# An antibody Fv against the transcriptional regulator y4dJ

The starting design is an antibody Fv of 225 residues that has no reliably modelled position on its target, the uncharacterized HTH-type transcriptional regulator y4dJ from Sinorhizobium fredii. None of these binders has been made or assayed, so all structures and binding effects are predictions.

Starting design: VH: QVQLQESGPGLVKPSQTLSLTCSFSGFSLSTFIYNAGWIRQPSGKGLEWLAYIGIKDRTRYNPSLKSRLTISKDTSKNQVSLKITSVTAADTAVYFCARIRNGYFDYWGQGTLVTVSS VL: DIQMTQSTSSLSASVGDRVTITCRASQRINNFLAWYQQKPGKAVKLLIYYANKLQSGVPSRFSGSGSGTDYTLTISSLQQEDFATYFCQQLLSTPFTFGQGTKLEIK

Target: MDMRKLVGSNFARLRREKGLTQEEVEARSGFSQQYLSSLERGRRNPTVITLYELAQALGVSHVELVTPTDETPFGTR

Co-folded model of the target and the binder:
Amino acid sequence: MDMRKLVGSNFARLRREKGLTQEEVEARSGFSQQYLSSLERGRRNPTVITLYELAQALGVSHVELVTPTDETPFGTR
Amino acid sequence: QVQLQESGPGLVKPSQTLSLTCSFSGFSLSTFIYNAGWIRQPSGKGLEWLAYIGIKDRTRYNPSLKSRLTISKDTSKNQVSLKITSVTAADTAVYFCARIRNGYFDYWGQGTLVTVSS
Amino acid sequence: DIQMTQSTSSLSASVGDRVTITCRASQRINNFLAWYQQKPGKAVKLLIYYANKLQSGVPSRFSGSGSGTDYTLTISSLQQEDFATYFCQQLLSTPFTFGQGTKLEIK
Repeated sequence: MDMRKLVGSNFARLRREKGLTQEEVEARSGFSQQYLSSLERGRRNPTVITLYELAQALGVSHVELVTPTDETPFGTR
Repeated sequence: QVQLQESGPGLVKPSQTLSLTCSFSGFSLSTFIYNAGWIRQPSGKGLEWLAYIGIKDRTRYNPSLKSRLTISKDTSKNQVSLKITSVTAADTAVYFCARIRNGYFDYWGQGTLVTVSS
Repeated sequence: DIQMTQSTSSLSASVGDRVTITCRASQRINNFLAWYQQKPGKAVKLLIYYANKLQSGVPSRFSGSGSGTDYTLTISSLQQEDFATYFCQQLLSTPFTFGQGTKLEIK
């Protein structure tokens, strides 16, 4: 399990469930769209503190960002 | 018990700098899950968000006052401060500090009145 | 800036009434909305967050609903201690603007 891809995938899913664009997350939180895009592609390794801040940007618990989900894009298990 | 207490000058003359302090008890600002912010309310008017300060001292300001506002945090004193430069009568208001958790203002102080008058 | 409008500035009601207070945003705010209670000389109290989630310690007679631009705070059976001013706030983007407030008075 790649934790960066897990966090990035969860962030993208939760952001979309909240109806937020990356631009709106930037306006809400100050995280740049470039950073958010890299994060969602699994190219960022946020600190624990940054992970919490990312969760606050979406209004979710940081636990949700690190929780594996049964949903996968390729239909595995 | 989470408690927030604003402290301010009461009276400030026009063109001076207004300085406010919020003291927190019942939790620590060094705990990373808590942010803080300031809101004001002119007499008989609505609430106006002014600023917040978060983890790594990241700040956001109301754009209408941005050049006049400075928010800062002193975790050793468990305090957050707000400065407003070049005040006018329009800055007369009750000033509230508030704690922010999960993006929402979950605890507020009772407010402190600041009057700008010559 | 997103403007928040509470079209009713004052509302009279009696203990036991069901009361509804509305709030409209100038654009979609995706449920990033809070409701607050303010009484003179007291700390403002968070009631509802994320449009419909009840804050810990708040009585269950308070509820929130709505989506998009239109949001509602409901008090199902008004109590003596509920006479106060109620504000909505959007938390989608800065500046985090408030509605003008609705004062709930004893009839």

The prefixes H: and L: mark the binder's heavy and light chains, and residues without a prefix belong to the target. Numbering is sequential along each chain and follows no antibody scheme.

## Round 1

The CDR-H1 substitution H:p.Asn35Asp is computed to be unfavorable. It exchanges a neutral amide for a carboxylate of similar size. Neither version settles convincingly on the target, so no contacts explain the result, and the starting design stays.

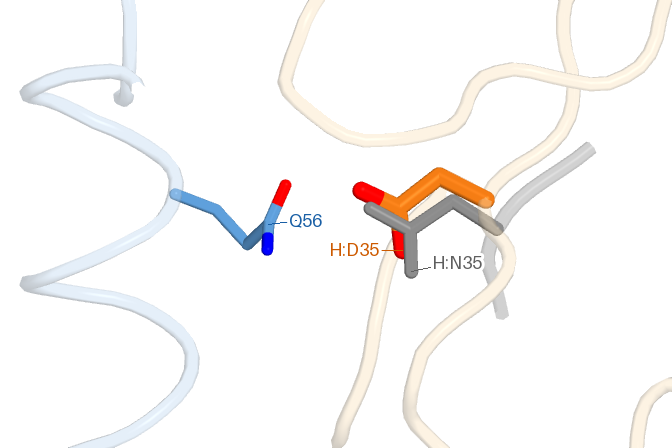
H:p.Asn35Asp near target Gln56, with the old side chain in gray, the new one in orange and the target residue in blue. The close-ups each come from a single predicted structure, whose polar contacts are dashed; the discussion ignores those that don't recur across predictions.

## Round 2

Together, H:p.Phe32Tyr + H:p.Asn35Gly + H:p.Ile55Phe + L:p.Leu92Phe are computed to be neutral. The set adds a hydroxyl, removes a side chain and turns two aliphatic residues aromatic, yet the Fv's placement remains uncertain. None of these substitutions is kept.

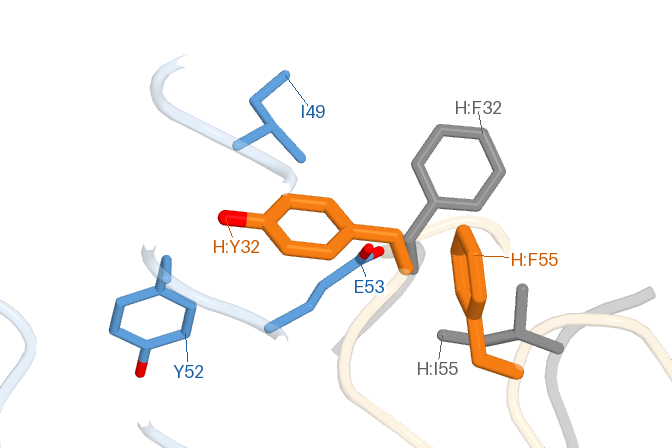
H:p.Phe32Tyr + H:p.Ile55Phe with target Ile49, Tyr52 and Glu53, the old binder laid onto the new pose.

## Round 3

In CDR-L1, L:p.Phe32Trp is computed to be favorable. The Fv now takes up a defined position, where L:Trp32 lies against Lys18, Leu20 and Arg28 and hydrogen-bonds to the Lys18 backbone.

Lysine and arginine have long hydrocarbon stems beneath their charged tips, and alongside a leucine these can form a good surface for an aromatic ring. The larger indole, with its NH donor, plausibly anchors the Fv there. This variant becomes the best design so far.

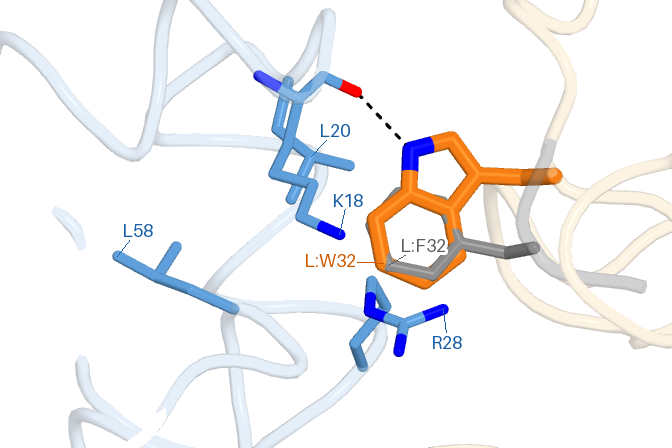
L:p.Phe32Trp with target Lys18, Leu20, Arg28 and Leu58.

## Round 4

H:p.Ile33Pro is computed to make little difference. In CDR-H1, H:Ile33 rests against Tyr52, whereas the proline meets Ile49 and Glu53. Elsewhere, H:Ile55 gains contact with Phe31, and H:Arg58 bonds to the Gly30 backbone. The heavy chain seems to trade one arrangement for another of similar worth, and the isoleucine stays.

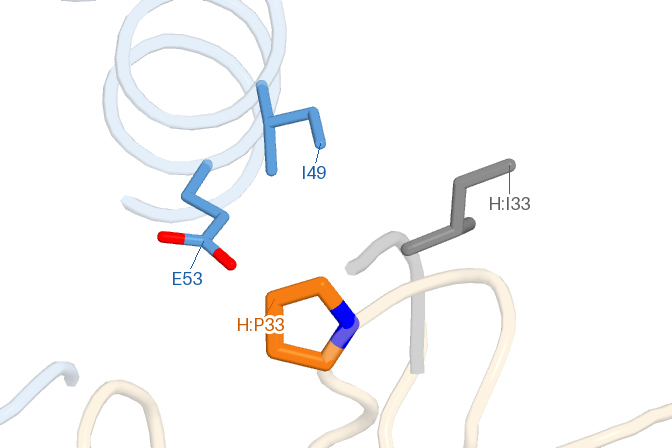
H:p.Ile33Pro with target Ile49 and Glu53, the old binder superposed on the new pose.

## Round 5

Applied to the design carrying L:Trp32, H:p.Asn35Asp is computed to be unfavorable. The asparagine has no lasting contact with the target, yet with aspartate the whole Fv loses its defined position. No broken bond at this residue accounts for that, although the added charge may be poorly accommodated. The substitution is dropped.

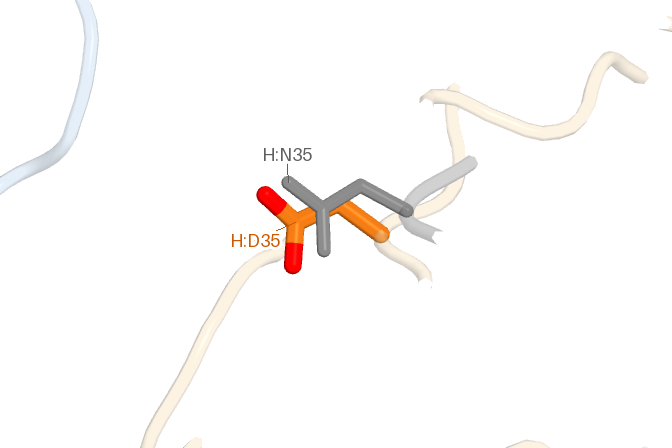
H:p.Asn35Asp, with no target residue close enough to be drawn.

## Round 6

The combination H:p.Ile55Tyr + L:p.Trp32Gln + L:p.Leu91Glu + L:p.Phe96Trp is computed to be unfavorable. Beforehand, H:Ile55 touches Glu53 and L:Trp32 covers the patch around Leu20. In CDR-L3, the L:Leu91 backbone bonds to Arg28, and L:Phe96 leans on the same arginine.

Afterwards, the Fv cannot be placed reliably. Losing the ring at light-chain position 32 is a reasonable suspect, but the four substitutions cannot be separated. The round 3 design stands.

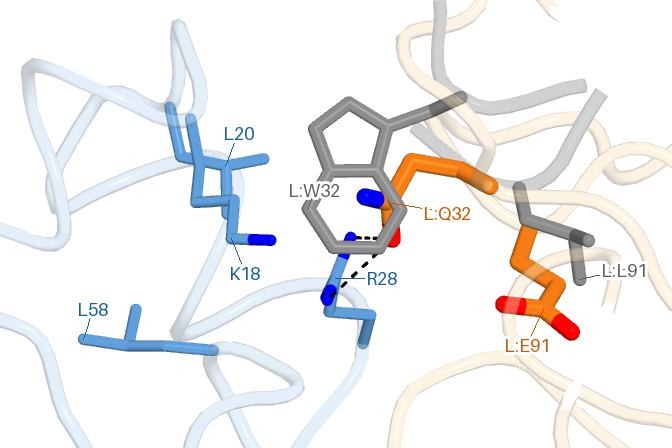
L:p.Trp32Gln + L:p.Leu91Glu with target Lys18, Leu20, Arg28 and Leu58.

## Round 7

A slightly favorable effect is computed for H:p.Ile33Pro + H:p.Gly103Asn + L:p.Trp32Phe + L:p.Leu92Met. Here H:Pro33 keeps the isoleucine's contact with Tyr52. In CDR-H3, H:Gly103 only grazes Arg28 and Gln56, while the asparagine hydrogen-bonds to the Gln56 backbone.

The restored L:Phe32 gives up the tryptophan's hydrogen bond but covers Lys18, Leu20, Arg28 and Leu58. In CDR-L3, L:Met92 retains the leucine's contact with Glu24 and also reaches Leu20. Nearby, L:Arg28 forms a salt bridge with Glu24, L:Tyr50 bonds to Lys18, and L:Asn30 gains a bond to the Lys18 backbone while losing its packing against Gly19.

Tryptophan is evidently dispensable in this setting, though no single substitution can claim the gain. All four are carried forward.

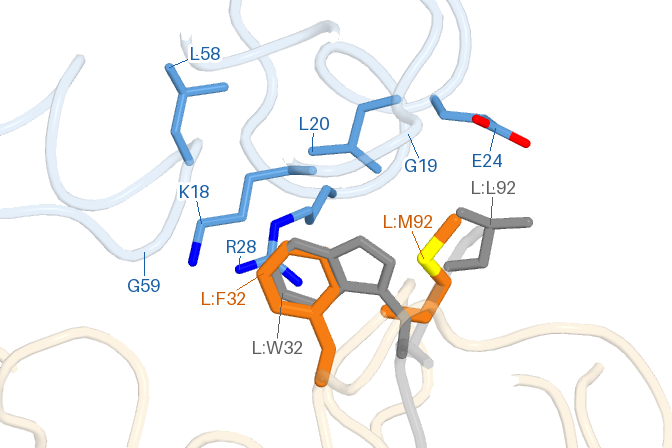
L:p.Trp32Phe + L:p.Leu92Met with target residues including Lys18, Leu20, Glu24, Arg28 and Leu58.

## Round 8

H:p.Asn103His + L:p.Asn30Lys + L:p.Phe32Lys + L:p.Phe96Gln is computed to be strongly unfavorable. In the best design so far, H:Asn103 bonds to the Gln56 backbone, L:Asn30 bonds to the backbone of Lys18 and Gly19, L:Phe32 covers its nonpolar patch, and L:Phe96 brushes Arg28.

The variant has no dependable binding geometry and is discarded. New lysines near Lys18 and Arg28 could add repulsion to the loss of aromatic packing, though their share of the effect is not isolated.

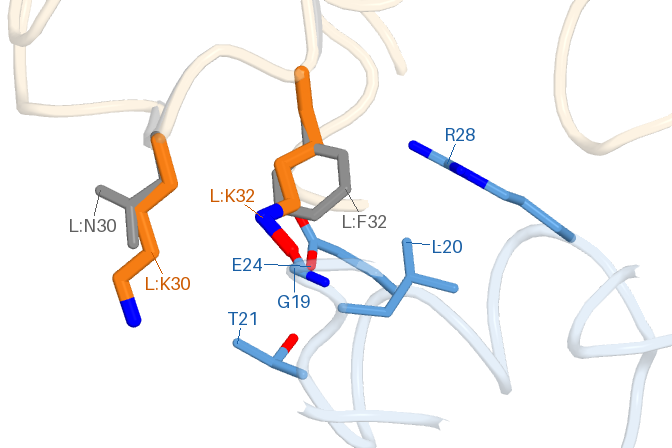
L:p.Phe32Lys + L:p.Asn30Lys with target Gly19, Leu20, Thr21, Glu24 and Arg28, the old binder laid onto the new pose.

## Round 9

In CDR-H3, H:p.Arg101Asn is computed to be favorable. The arginine makes only glancing contact with Gln56, whereas the asparagine hydrogen-bonds to it. Amides can both donate and accept hydrogen bonds, so a short, neutral one may suit this glutamine better than a long, charged side chain does. The substitution is kept.

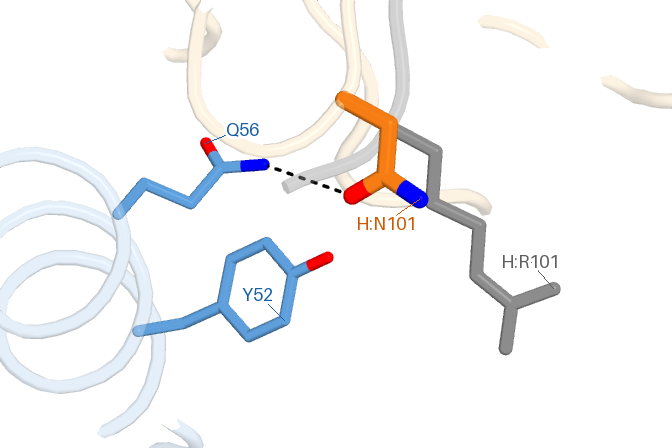
H:p.Arg101Asn with target Tyr52 and Gln56.

## Round 10

The pair H:p.Lys56Gly + L:p.Ser93Tyr is computed to be strongly favorable. In CDR-H2, H:Lys56 bonds to Thr47 and Thr50, touches Ile49 and bonds through its backbone to Glu53. The glycine holds none of these contacts. Also lost are the contacts of H:Ile55 with Glu53, H:Arg58 with Phe31, and H:Arg60 with the Glu26 backbone.

In CDR-L3, L:Ser93 touches only Ala27, while the tyrosine extends across Ala27 and Arg28. The backbones of L:Met92 and H:Pro33 gain hydrogen bonds to Arg28 and Tyr52, respectively.

A design can therefore improve while shedding contacts. The ring may add useful packing, removing the lysine may let the Fv sit better, or both. Both substitutions enter the best design so far.

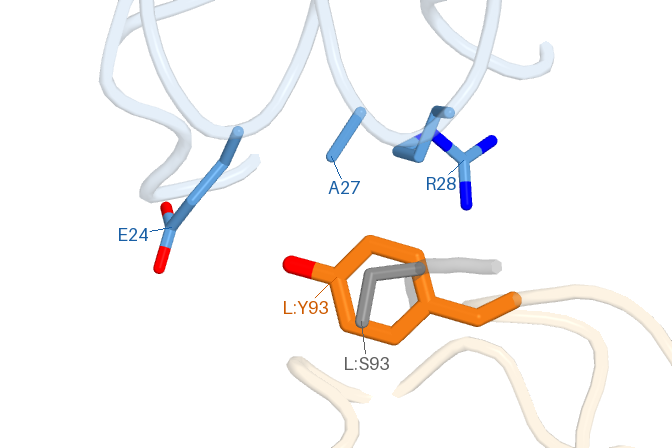
L:p.Ser93Tyr with target Glu24, Ala27 and Arg28.

## Round 11

On this background, H:p.Asn35Asp is computed to be slightly favorable. The asparagine merely skims Tyr52 and Gln56, but the aspartate sits against Tyr52 and hydrogen-bonds to it, as expected of a carboxylate near a phenolic hydroxyl. H:Asn102 also gains contact with Ser61.

The same substitution is unfavorable in rounds 1 and 5, so the intervening changes have probably brought a partner within its reach. The aspartate is retained.

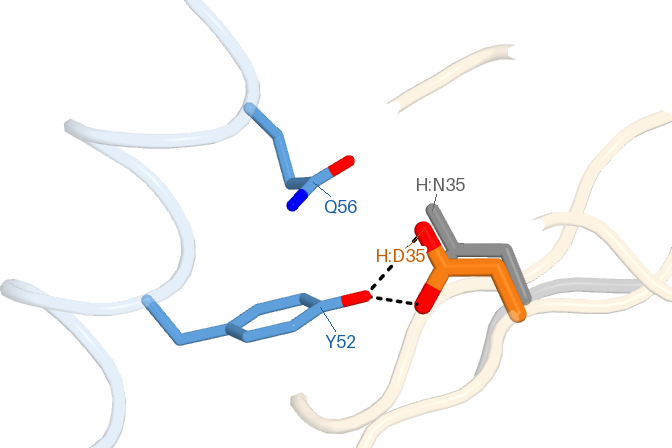
H:p.Asn35Asp with target Tyr52 and Gln56.

## Round 12

For L:p.Leu91Ser, the computed effect is neutral. Both residues bond to Arg28 through the backbone, which may be why shrinking the side chain matters little.

The heavy chain gains contacts with Ile49, Gln56 and the Ser29 backbone. Meanwhile, H:Asp35 loses its packing against Tyr52, H:Asn102 leaves Ser61, and H:Asn103 releases the Gln56 backbone. These shifts appear to cancel, and the leucine stays.

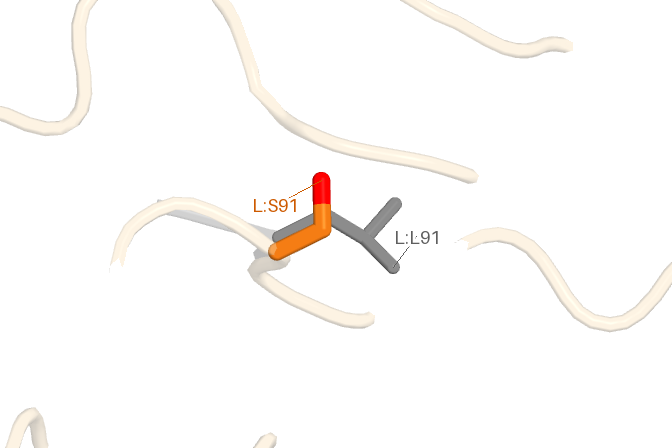
L:p.Leu91Ser, with no target residue near enough to be shown.

## Round 13

Taken together, H:p.Asp35Ser + H:p.Asn102Arg + H:p.Asn103Gly + L:p.Met92Phe are computed to be strongly unfavorable. H:Ser35 loses the aspartate's hold on Tyr52, and H:Arg102 exchanges contact with Ser61 for a backbone bond to Gln56. H:Gly103 keeps its own backbone bond to Gln56 but lacks those made by the asparagine side chain.

L:Phe92 preserves the methionine's contacts and adds Glu24. Elsewhere, H:Ile55 moves from Tyr52 to Ile49 and L:Phe32 leaves Leu58, while H:Pro33 and H:Tyr52 gain hydrogen bonds. The lost side-chain bonds to target Tyr52 and Gln56 are a plausible cause, though none is tested alone. The set is rejected.

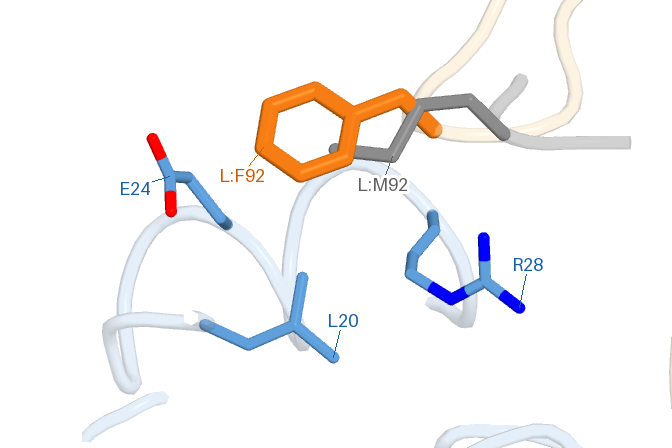
L:p.Met92Phe with target Leu20, Glu24 and Arg28.

## Round 14

L:p.Phe32Arg is computed to be strongly unfavorable. The phenyl ring nestles among Lys18, Leu20, Arg28 and Leu58, and with arginine the Fv no longer has a trustworthy placement. A flexible cation is probably a poor match for a nonpolar patch bordered by positive charges. This single substitution supports the suspicions of rounds 6 and 8, and the phenylalanine stays.

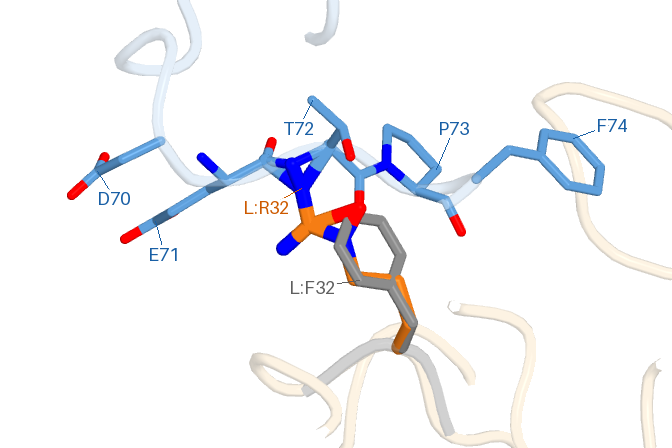
L:p.Phe32Arg with target Asp70, Glu71, Thr72, Pro73 and Phe74, the old binder superposed on the new pose.

## Round 15

The reversion L:p.Met92Leu is computed to be unfavorable. The backbone bond to Arg28 survives, but the contact with Leu20 disappears. New heavy-chain contacts with Ile49, Gln56 and Arg28 do not compensate. Methionine's longer, unbranched side chain seems to reach a surface that leucine misses, and it is retained.

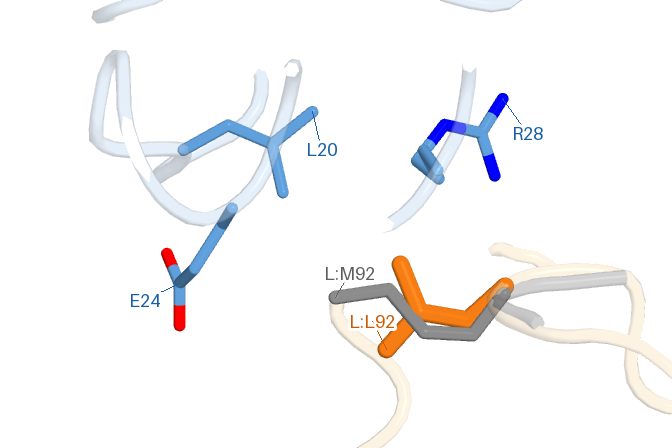
L:p.Met92Leu with target Leu20, Glu24 and Arg28.

## The resulting design

The best design overall comes from round 11. It carries H:p.Ile33Pro + H:p.Asn35Asp + H:p.Lys56Gly + H:p.Arg101Asn + H:p.Gly103Asn + L:p.Leu92Met + L:p.Ser93Tyr. It is computed to be far more favorable than the start, and its interface is modelled with confidence.

Final design: VH: QVQLQESGPGLVKPSQTLSLTCSFSGFSLSTFPYDAGWIRQPSGKGLEWLAYIGIGDRTRYNPSLKSRLTISKDTSKNQVSLKITSVTAADTAVYFCARINNNYFDYWGQGTLVTVSS VL: DIQMTQSTSSLSASVGDRVTITCRASQRINNFLAWYQQKPGKAVKLLIYYANKLQSGVPSRFSGSGSGTDYTLTISSLQQEDFATYFCQQLMYTPFTFGQGTKLEIK

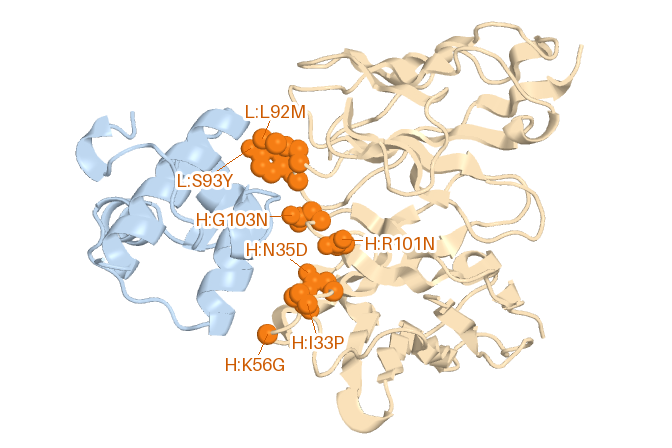
The whole final complex, with the target in pale blue, the binder in pale orange and the side chains that differ from the start as orange spheres.

## What the predictions favor

On the light chain, the predictions favor an aromatic ring at position 32, facing Lys18, Leu20, Arg28 and Leu58. Position 92 prefers a nonpolar side chain that reaches Leu20, with methionine ahead of leucine. The backbones of L:Leu91 and L:Met92 hold Arg28, and L:Tyr93 lies over it, although the tyrosine's benefit is seen only together with H:Gly56. L:Arg28 and L:Asn30 add polar contacts nearby.

On the heavy chain, they favor short polar side chains around Tyr52 and Gln56. Asparagine at position 101 helps by itself, although it is H:Asn103 that bonds to Gln56 in the final model. H:Pro33 and H:Ile55 supply nonpolar contact with Tyr52, while H:Arg58 and H:Arg60 bond to the target backbone at Ser29 and Arg28.

The predictions argue against a positive charge in place of the ring at light-chain position 32 and, less directly, against stripping the side-chain bonds to Tyr52 and Gln56. They also disfavor aspartate at heavy-chain position 35 unless the surrounding interface lets it pair with Tyr52.